User: The target is the flagellar assembly factor FliW from a Thermoleophilia bacterium: MTTIQVESTRFGPFDVESEIVLHFPQGMIGFPRQSDYVLIKQRDDSVFLWLHSTTDASLAFPVVLPWAFYWDYEVKLSDDDLGSIEVLNASQISILCVVNVGSDVRQGTINLFSPIVINNDNRTAKQVINTADGYSTRDRLFKAAGDPTPVAMHEGESRNVAILTQAA

The starting minibinder is: MISEEELKAFANNPAYINPAKPFKELKKTDLSIFSKELLKKAKKQLEKIKKWIGPPKEEIEEVIKKIDKYL

The predicted pose of the binder on its target:
Amino acid sequence: MTTIQVESTRFGPFDVESEIVLHFPQGMIGFPRQSDYVLIKQRDDSVFLWLHSTTDASLAFPVVLPWAFYWDYEVKLSDDDLGSIEVLNASQISILCVVNVGSDVRQGTINLFSPIVINNDNRTAKQVINTADGYSTRDRLFKAAGDPTPVAMHEGESRNVAILTQAA
Amino acid sequence: MISEEELKAFANNPAYINPAKPFKELKKTDLSIFSKELLKKAKKQLEKIKKWIGPPKEEIEEVIKKIDKYL
Repeated sequence: MTTIQVESTRFGPFDVESEIVLHFPQGMIGFPRQSDYVLIKQRDDSVFLWLHSTTDASLAFPVVLPWAFYWDYEVKLSDDDLGSIEVLNASQISILCVVNVGSDVRQGTINLFSPIVINNDNRTAKQVINTADGYSTRDRLFKAAGDPTPVAMHEGESRNVAILTQAA
Repeated sequence: MISEEELKAFANNPAYINPAKPFKELKKTDLSIFSKELLKKAKKQLEKIKKWIGPPKEEIEEVIKKIDKYL
């Protein structure tokens, strides 16, 4: 069991087991040279996570489970994308989407067009193009006036850095 | 029909795993075959999901009421 320390301007330093590190062979869009990330959950009941670089202390993407906002979300992946991360069946993968949230989280958007696909078995990940119709890089997180304020969206409230491990 | 193994996975679901597919199976399943402990965990997960914006809240409430019959 090997532990690495991750520096973070957002959370301060924290330790992770090396086996939970996600490898992005092509990086995230806009960051092709940053290949190693970990997922951080501040609260057990939150759908929001941080995808944090293990090598750049200031680099993290807020991500969510898209079904928390779009229950009927559909992802169509090319054979090339599935092959590049060695996916054999749908039970091997997790899907997360980058969000853009500012000071008013109700104005936040979600990138349903370029989801992150994670192969849970080998911990390789890729940001891919979703070929299903009707999604954009800036779909609204909150569709209409009167949507409830999600309690689990408070960032910076918890000092507990929870590192997600896959349950088999 | 959801298996015991799938229900355990749903009940312990981390935030990045799709809950919508197992929920569709859970709706169709005879719950009498599961332990009260497992059903309590599944209910707790459904209460979290019910707070989300996207899920069909009425259907989730119906399943919670279904679970409550066995608790």

Where do they meet?

Expert: Mainly at a hydrophobic patch formed by the target's Val47, Leu65, Trp67, Ala68, Phe69 and Trp71. Binder Trp52 lies against much of it, and several other binder side chains gather around Trp71. Below, Val47 and residues numbered 65 or higher are the target's; the rest are the binder's. All structures and binding changes come from a model's predictions, not from measurements.

User: What does A15G/I53P/G54A do?

Expert: In the binder's loops, Ala15 grazes Leu65, Ile53 touches Phe69 and Phe142, and both Ile53 and Gly54 form backbone hydrogen bonds with Ala68. The trial ranks better and becomes the parent. Gly15 brushes Ile93, and Pro53 rests on Ala68, Phe69 and Pro150. Ala54 keeps its bond and adds Phe69 and Trp71, so extra nonpolar contact may help.

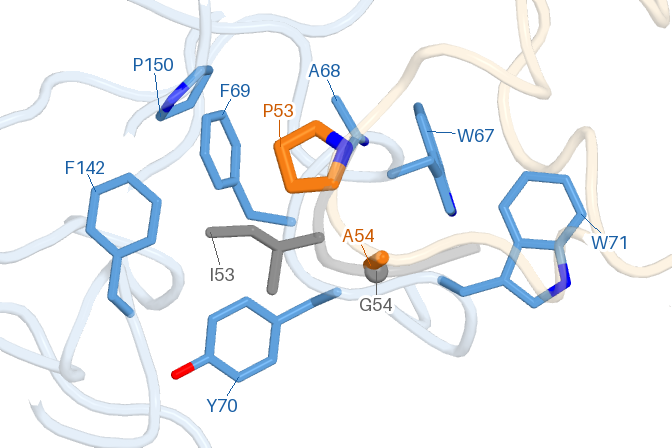
I53P/G54A near Ala68, Phe69 and Trp71, with old side chains gray, new ones orange and target residues blue. In every panel, a dashed line is a polar contact in that particular model; some don't hold up in repeat predictions, and the text doesn't count them.

User: And I17L/P55D?

Expert: Loop residue Ile17 touches Trp67, Ala90 and Ile93, its backbone bonding to Trp67; Pro55 lies on Trp71. Predicted binding is weaker. The binder shifts, Leu17 meets Ser94 instead, and Asp55 finds no lasting partner. Either loss of hydrophobic contact could be responsible.

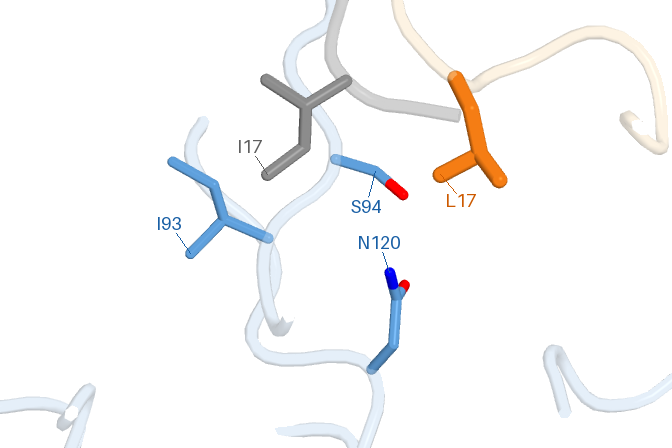
I17L beside Ile93, Ser94 and Asn120.

User: What about A20S/W52Y/P55G?

Expert: Ala20, in the second helix, and Pro55 both touch Trp71, while Trp52 spans the patch. This is a much poorer predicted binder. The model cannot place it reliably, so new contacts are unknown, though tyrosine would offer less ring surface than tryptophan.

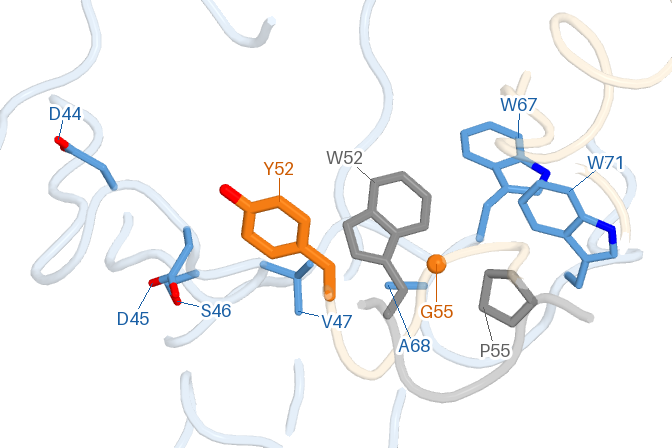
W52Y/P55G near Val47, Trp67 and Trp71.

User: How does N13K/A20M/P56L fare?

Expert: Asn13 has no stable contact; Ala20 and Pro56 sit against Trp71. The calculation strongly disfavors the combination and gives no dependable arrangement. Larger side chains may crowd Trp71.

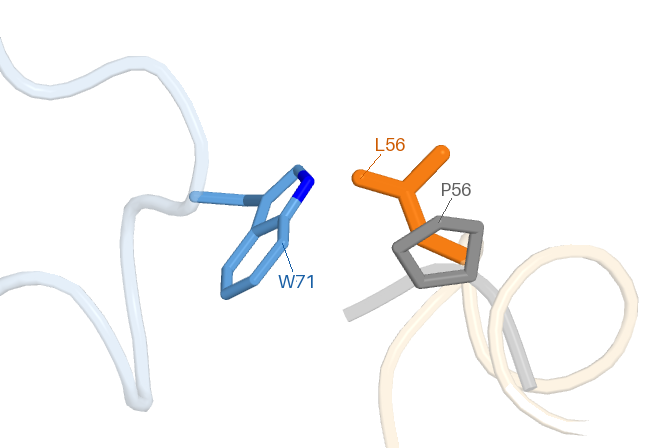
P56L beside Trp71.

User: What happens with G15L/F23A/P55H?

Expert: Gly15 lightly touches Ile93, and helical Phe23 joins Pro55 on Trp71. The trial ranks far worse, with its placement uncertain. Removing Phe23's ring or adding bulk at 15 could each be costly.

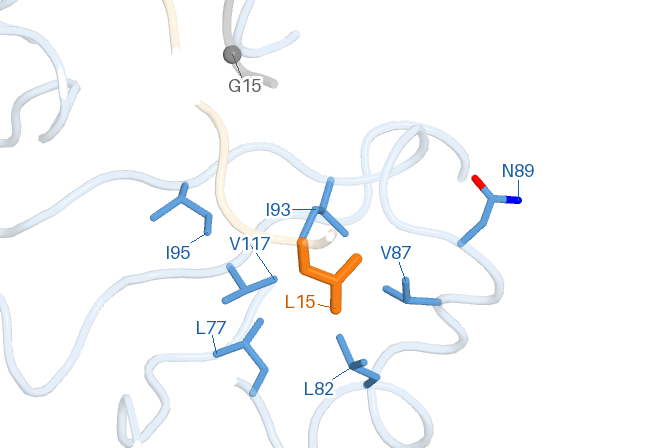
G15L near Ile93 and Ile95.

User: And N12D/P19E?

Expert: Asn12, in the first helix, has no regular partner; Pro19, in the second, lies against Trp67 and Trp71. Predicted binding is much weaker. The binder moves: Asp12 remains unengaged, Glu19 only skims Trp67, and Pro55 leaves Trp71, although Glu5 gains a hydrogen bond to Ser91. A charge probably suits those aromatic rings poorly.

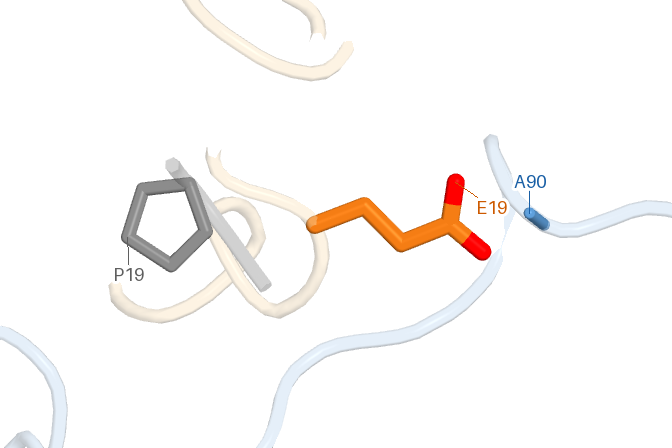
P19E with Ala90.

User: What about A20G/P53T/P55G?

Expert: Ala20 and Pro55 touch Trp71, and Pro53 touches Ala68, Phe69 and Pro150. The result is a far poorer predicted binder with no trustworthy position. Losing two prolines may loosen the loop, while the glycines remove nonpolar surface.

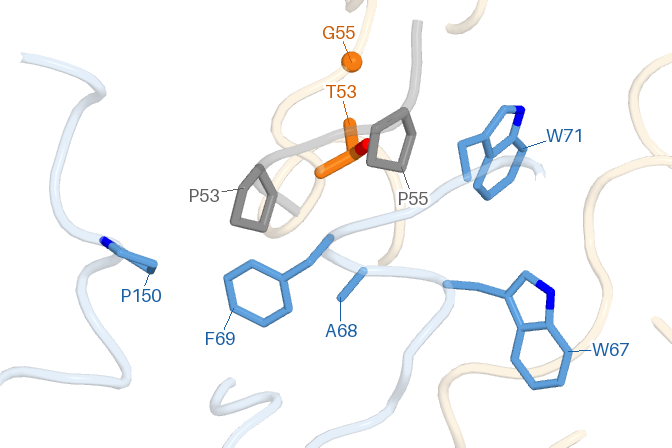
P53T/P55G near Ala68, Phe69 and Trp71.

User: What does I17F/P19L/A54Q do?

Expert: Ile17 contacts Trp67, Ala90 and Ile93; Pro19 contacts both target tryptophans; Ala54 bonds to Ala68 and touches Phe69 and Trp71. The set is predicted to strengthen binding and is carried forward. Phe17 reaches Val75, Leu77, Ala90, Ile93 and Ile95, bonding backbone to backbone with Ile93. Leu19 retains both tryptophans, and Gln54 adds a hydrogen bond to Asp147. Trp52 loses Trp71, but Glu5 and Ala9 engage Ser91 and Asn13 bonds to Ser94. The broader interface plausibly explains the gain.

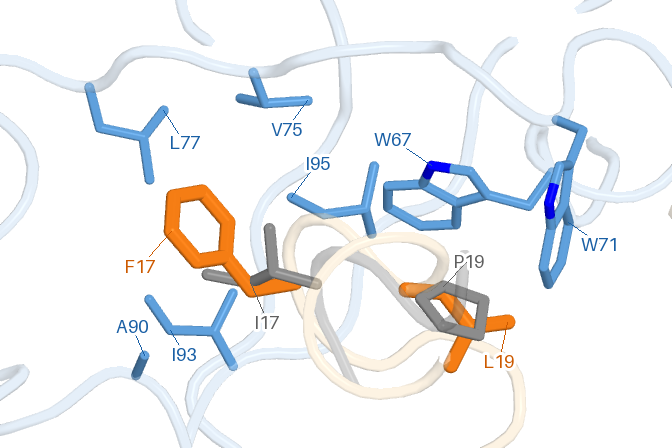
I17F/P19L among Trp67, Trp71, Val75 and Ile93.

User: And E5K/N18K/K21S?

Expert: Glu5 hydrogen-bonds to Ser91, loop residue Asn18 bonds to Val75's backbone, and Lys21 has no consistent contact. This ranks much worse, and the model settles on no convincing complex. Lysine may be unable to reproduce the short asparagine's bond.

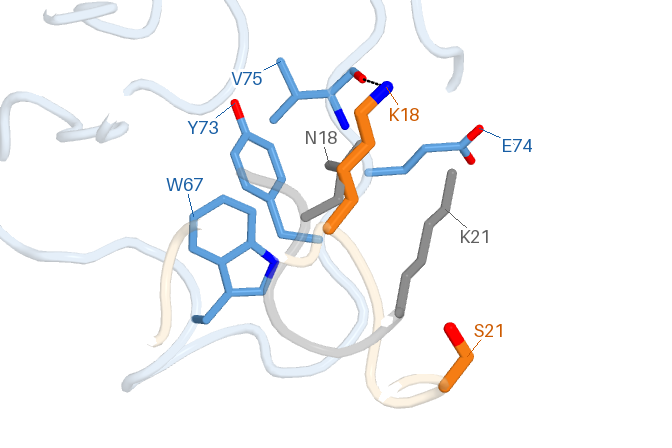
N18K/K21S near Glu74 and Val75.

User: How about P14A/Y16F/Q54E?

Expert: Pro14 touches Leu65 and Leu164, Tyr16 touches Ser91, and Gln54 contacts Ala68, Phe69 and Asp147. The calculation heavily disfavors this trial. The binder shifts, Ala14 and Phe16 disengage, and bonds from Asn13 to Ser94 and Gly15 to Ile95 disappear, though Trp52 regains Trp71. Glu54 keeps the Ala68 bond but loses Asp147, possibly through charge repulsion.

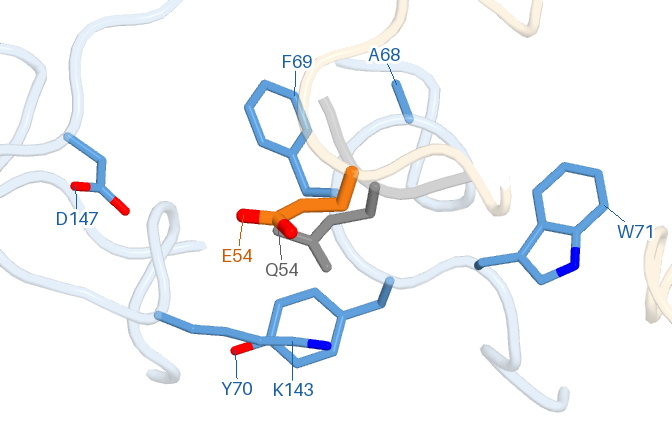
Q54E near Ala68, Phe69 and Asp147.

User: What happens with E5R/F17P?

Expert: Glu5 bonds to Ser91, and Phe17 has its broad hydrophobic contact and backbone bond with Ile93. The pair gives a better predicted binder, which becomes the parent. Arg5 touches Ser91 without the hydrogen bond, and Pro17 keeps only Ala90 and Ile93. The contacts don't explain the gain; proline might stiffen the loop in a useful shape.

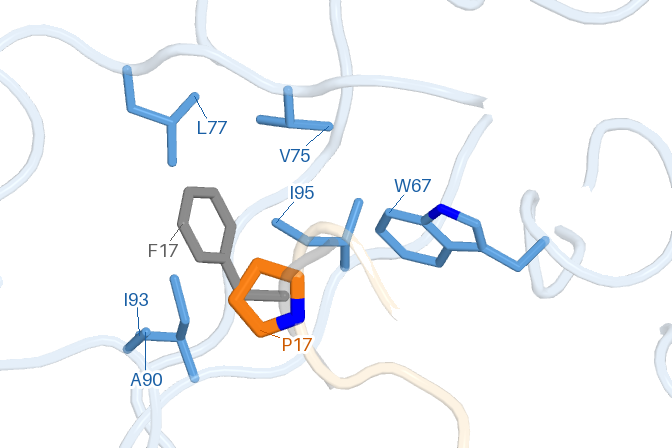
F17P near Ala90, Ile93 and Ile95.

User: And G15H/W52V?

Expert: Gly15 bonds backbone to backbone with Ile95; Trp52 covers Val47, Trp67, Ala68 and Trp71. Predicted binding is far weaker, with no credible placement. Histidine may obstruct the close backbone approach, and valine is probably too small to cover the patch.

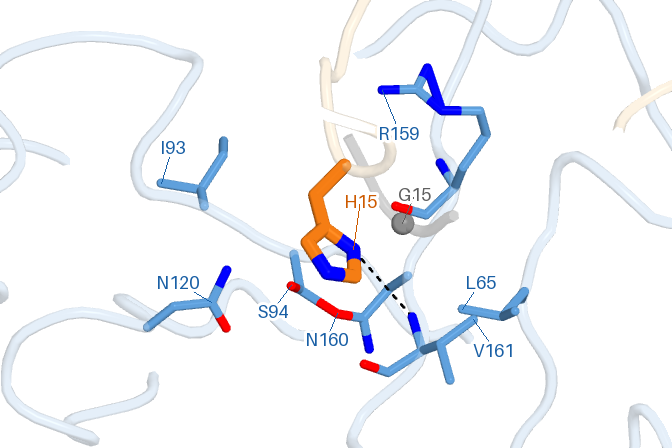
G15H near Leu65, Ile93 and Ser94.

User: What about N18F/L19P?

Expert: Asn18 bonds to Val75's backbone, and Leu19 lies against Trp67 and Trp71. The trial ranks far worse. Pro19 still touches both rings, while Phe18 meets Trp67 and Val75 but cannot make the side-chain hydrogen bond, a likely cost.

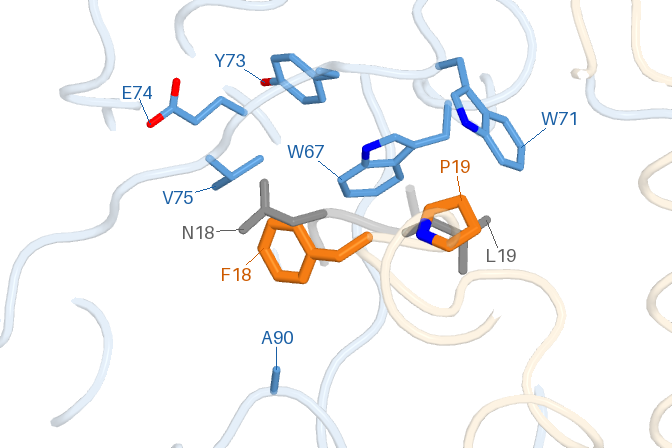
N18F/L19P near Trp67, Trp71 and Val75.

User: And N18F/A20S?

Expert: Asn18 has that Val75 bond, and Ala20 touches Trp71. This is predicted to weaken binding greatly. Phe18 rests on Val75, Ser20 keeps Trp71 and bonds to Asp72, and Pro17 trades Ala90 for Ile95. Both N18F trials lose the Val75 bond, suggesting it matters, though neither isolates it.

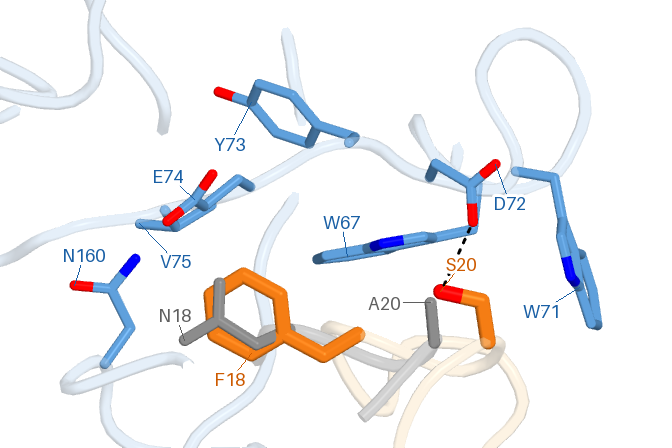
N18F/A20S near Trp71, Asp72 and Val75.

User: How does N18D/W52Y/Q54P fare?

Expert: Asn18 bonds to Val75, Trp52 covers the patch, and Gln54's backbone bonds to Ala68. It is a much poorer predicted binder, and its position is unresolved. Aspartate lacks asparagine's side-chain hydrogen donor and proline lacks a backbone one, so both bonds may be at risk.

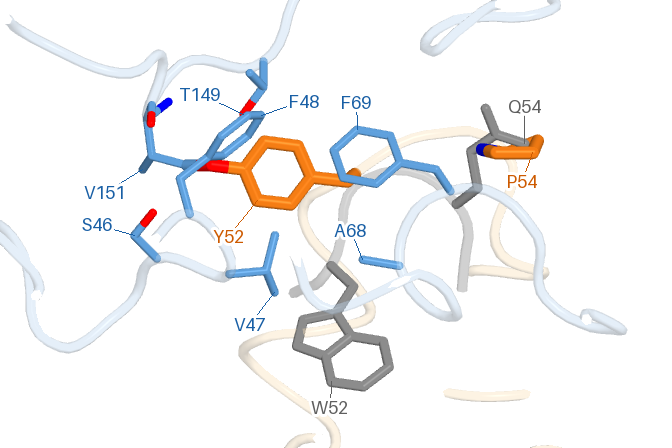
W52Y/Q54P near Val47, Ala68 and Phe69.

User: What does N13M/P17D/W52D do?

Expert: Asn13 bonds to Ser94 and Ile93's backbone, Pro17 touches Ala90 and Ile93, and Trp52 lies across the patch. The calculation strongly disfavors the set, leaving no reliable complex to inspect. It removes a hydrogen-bonding side chain and puts charges at two nonpolar contacts, any of which could hurt.

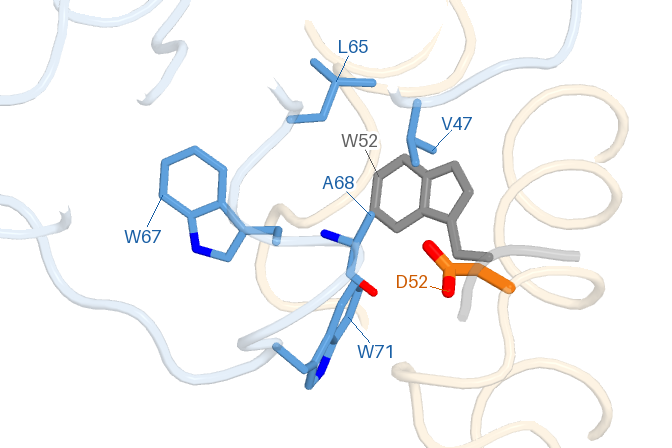
W52D near Val47, Trp67 and Trp71.

User: Which design is best overall?

Expert: The one combining E5R/A15G/F17P with P19L/I53P/A54Q, which leaves Arg5, Gly15, Pro17, Leu19, Pro53 and Gln54 different from the start. It ranks far better than the starting design, with a confidently predicted interface: MISERELKAFANNPGYPNLAKPFKELKKTDLSIFSKELLKKAKKQLEKIKKWPQPPKEEIEEVIKKIDKYL

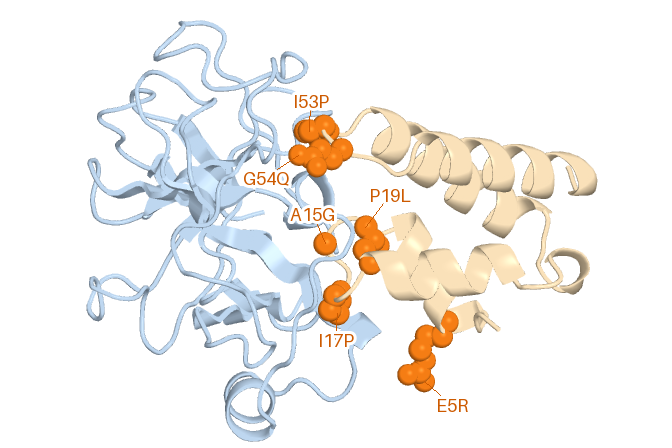
The final complex, with the target pale blue, the binder pale orange and side chains changed from the start as orange spheres.

User: What does this target want from a binder?

Expert: The predictions favor nonpolar cover for Trp67 and Trp71: Trp52 across the patch, Leu19 against both rings, and Ala20, Phe23, Ile49 and Pro56 around Trp71. Beside them, Pro53 covers Val47, Ala68 and Phe69.

They also favor a loop that combines nonpolar contact at 14 and 17 with hydrogen bonds from Asn13 to Ile93 and Ser94, Gly15 to Ile95, and Asn18 to Val75. In the other loop, position 54 should keep its backbone bond to Ala68.

Designs rank worse with acidic residues at 17, 19, 52, 54 or 55, bulk at 15, a smaller residue at 52, or replacements of Asn18, Ala20 or Pro55. Every trial changes several residues, so these individual preferences remain inferences.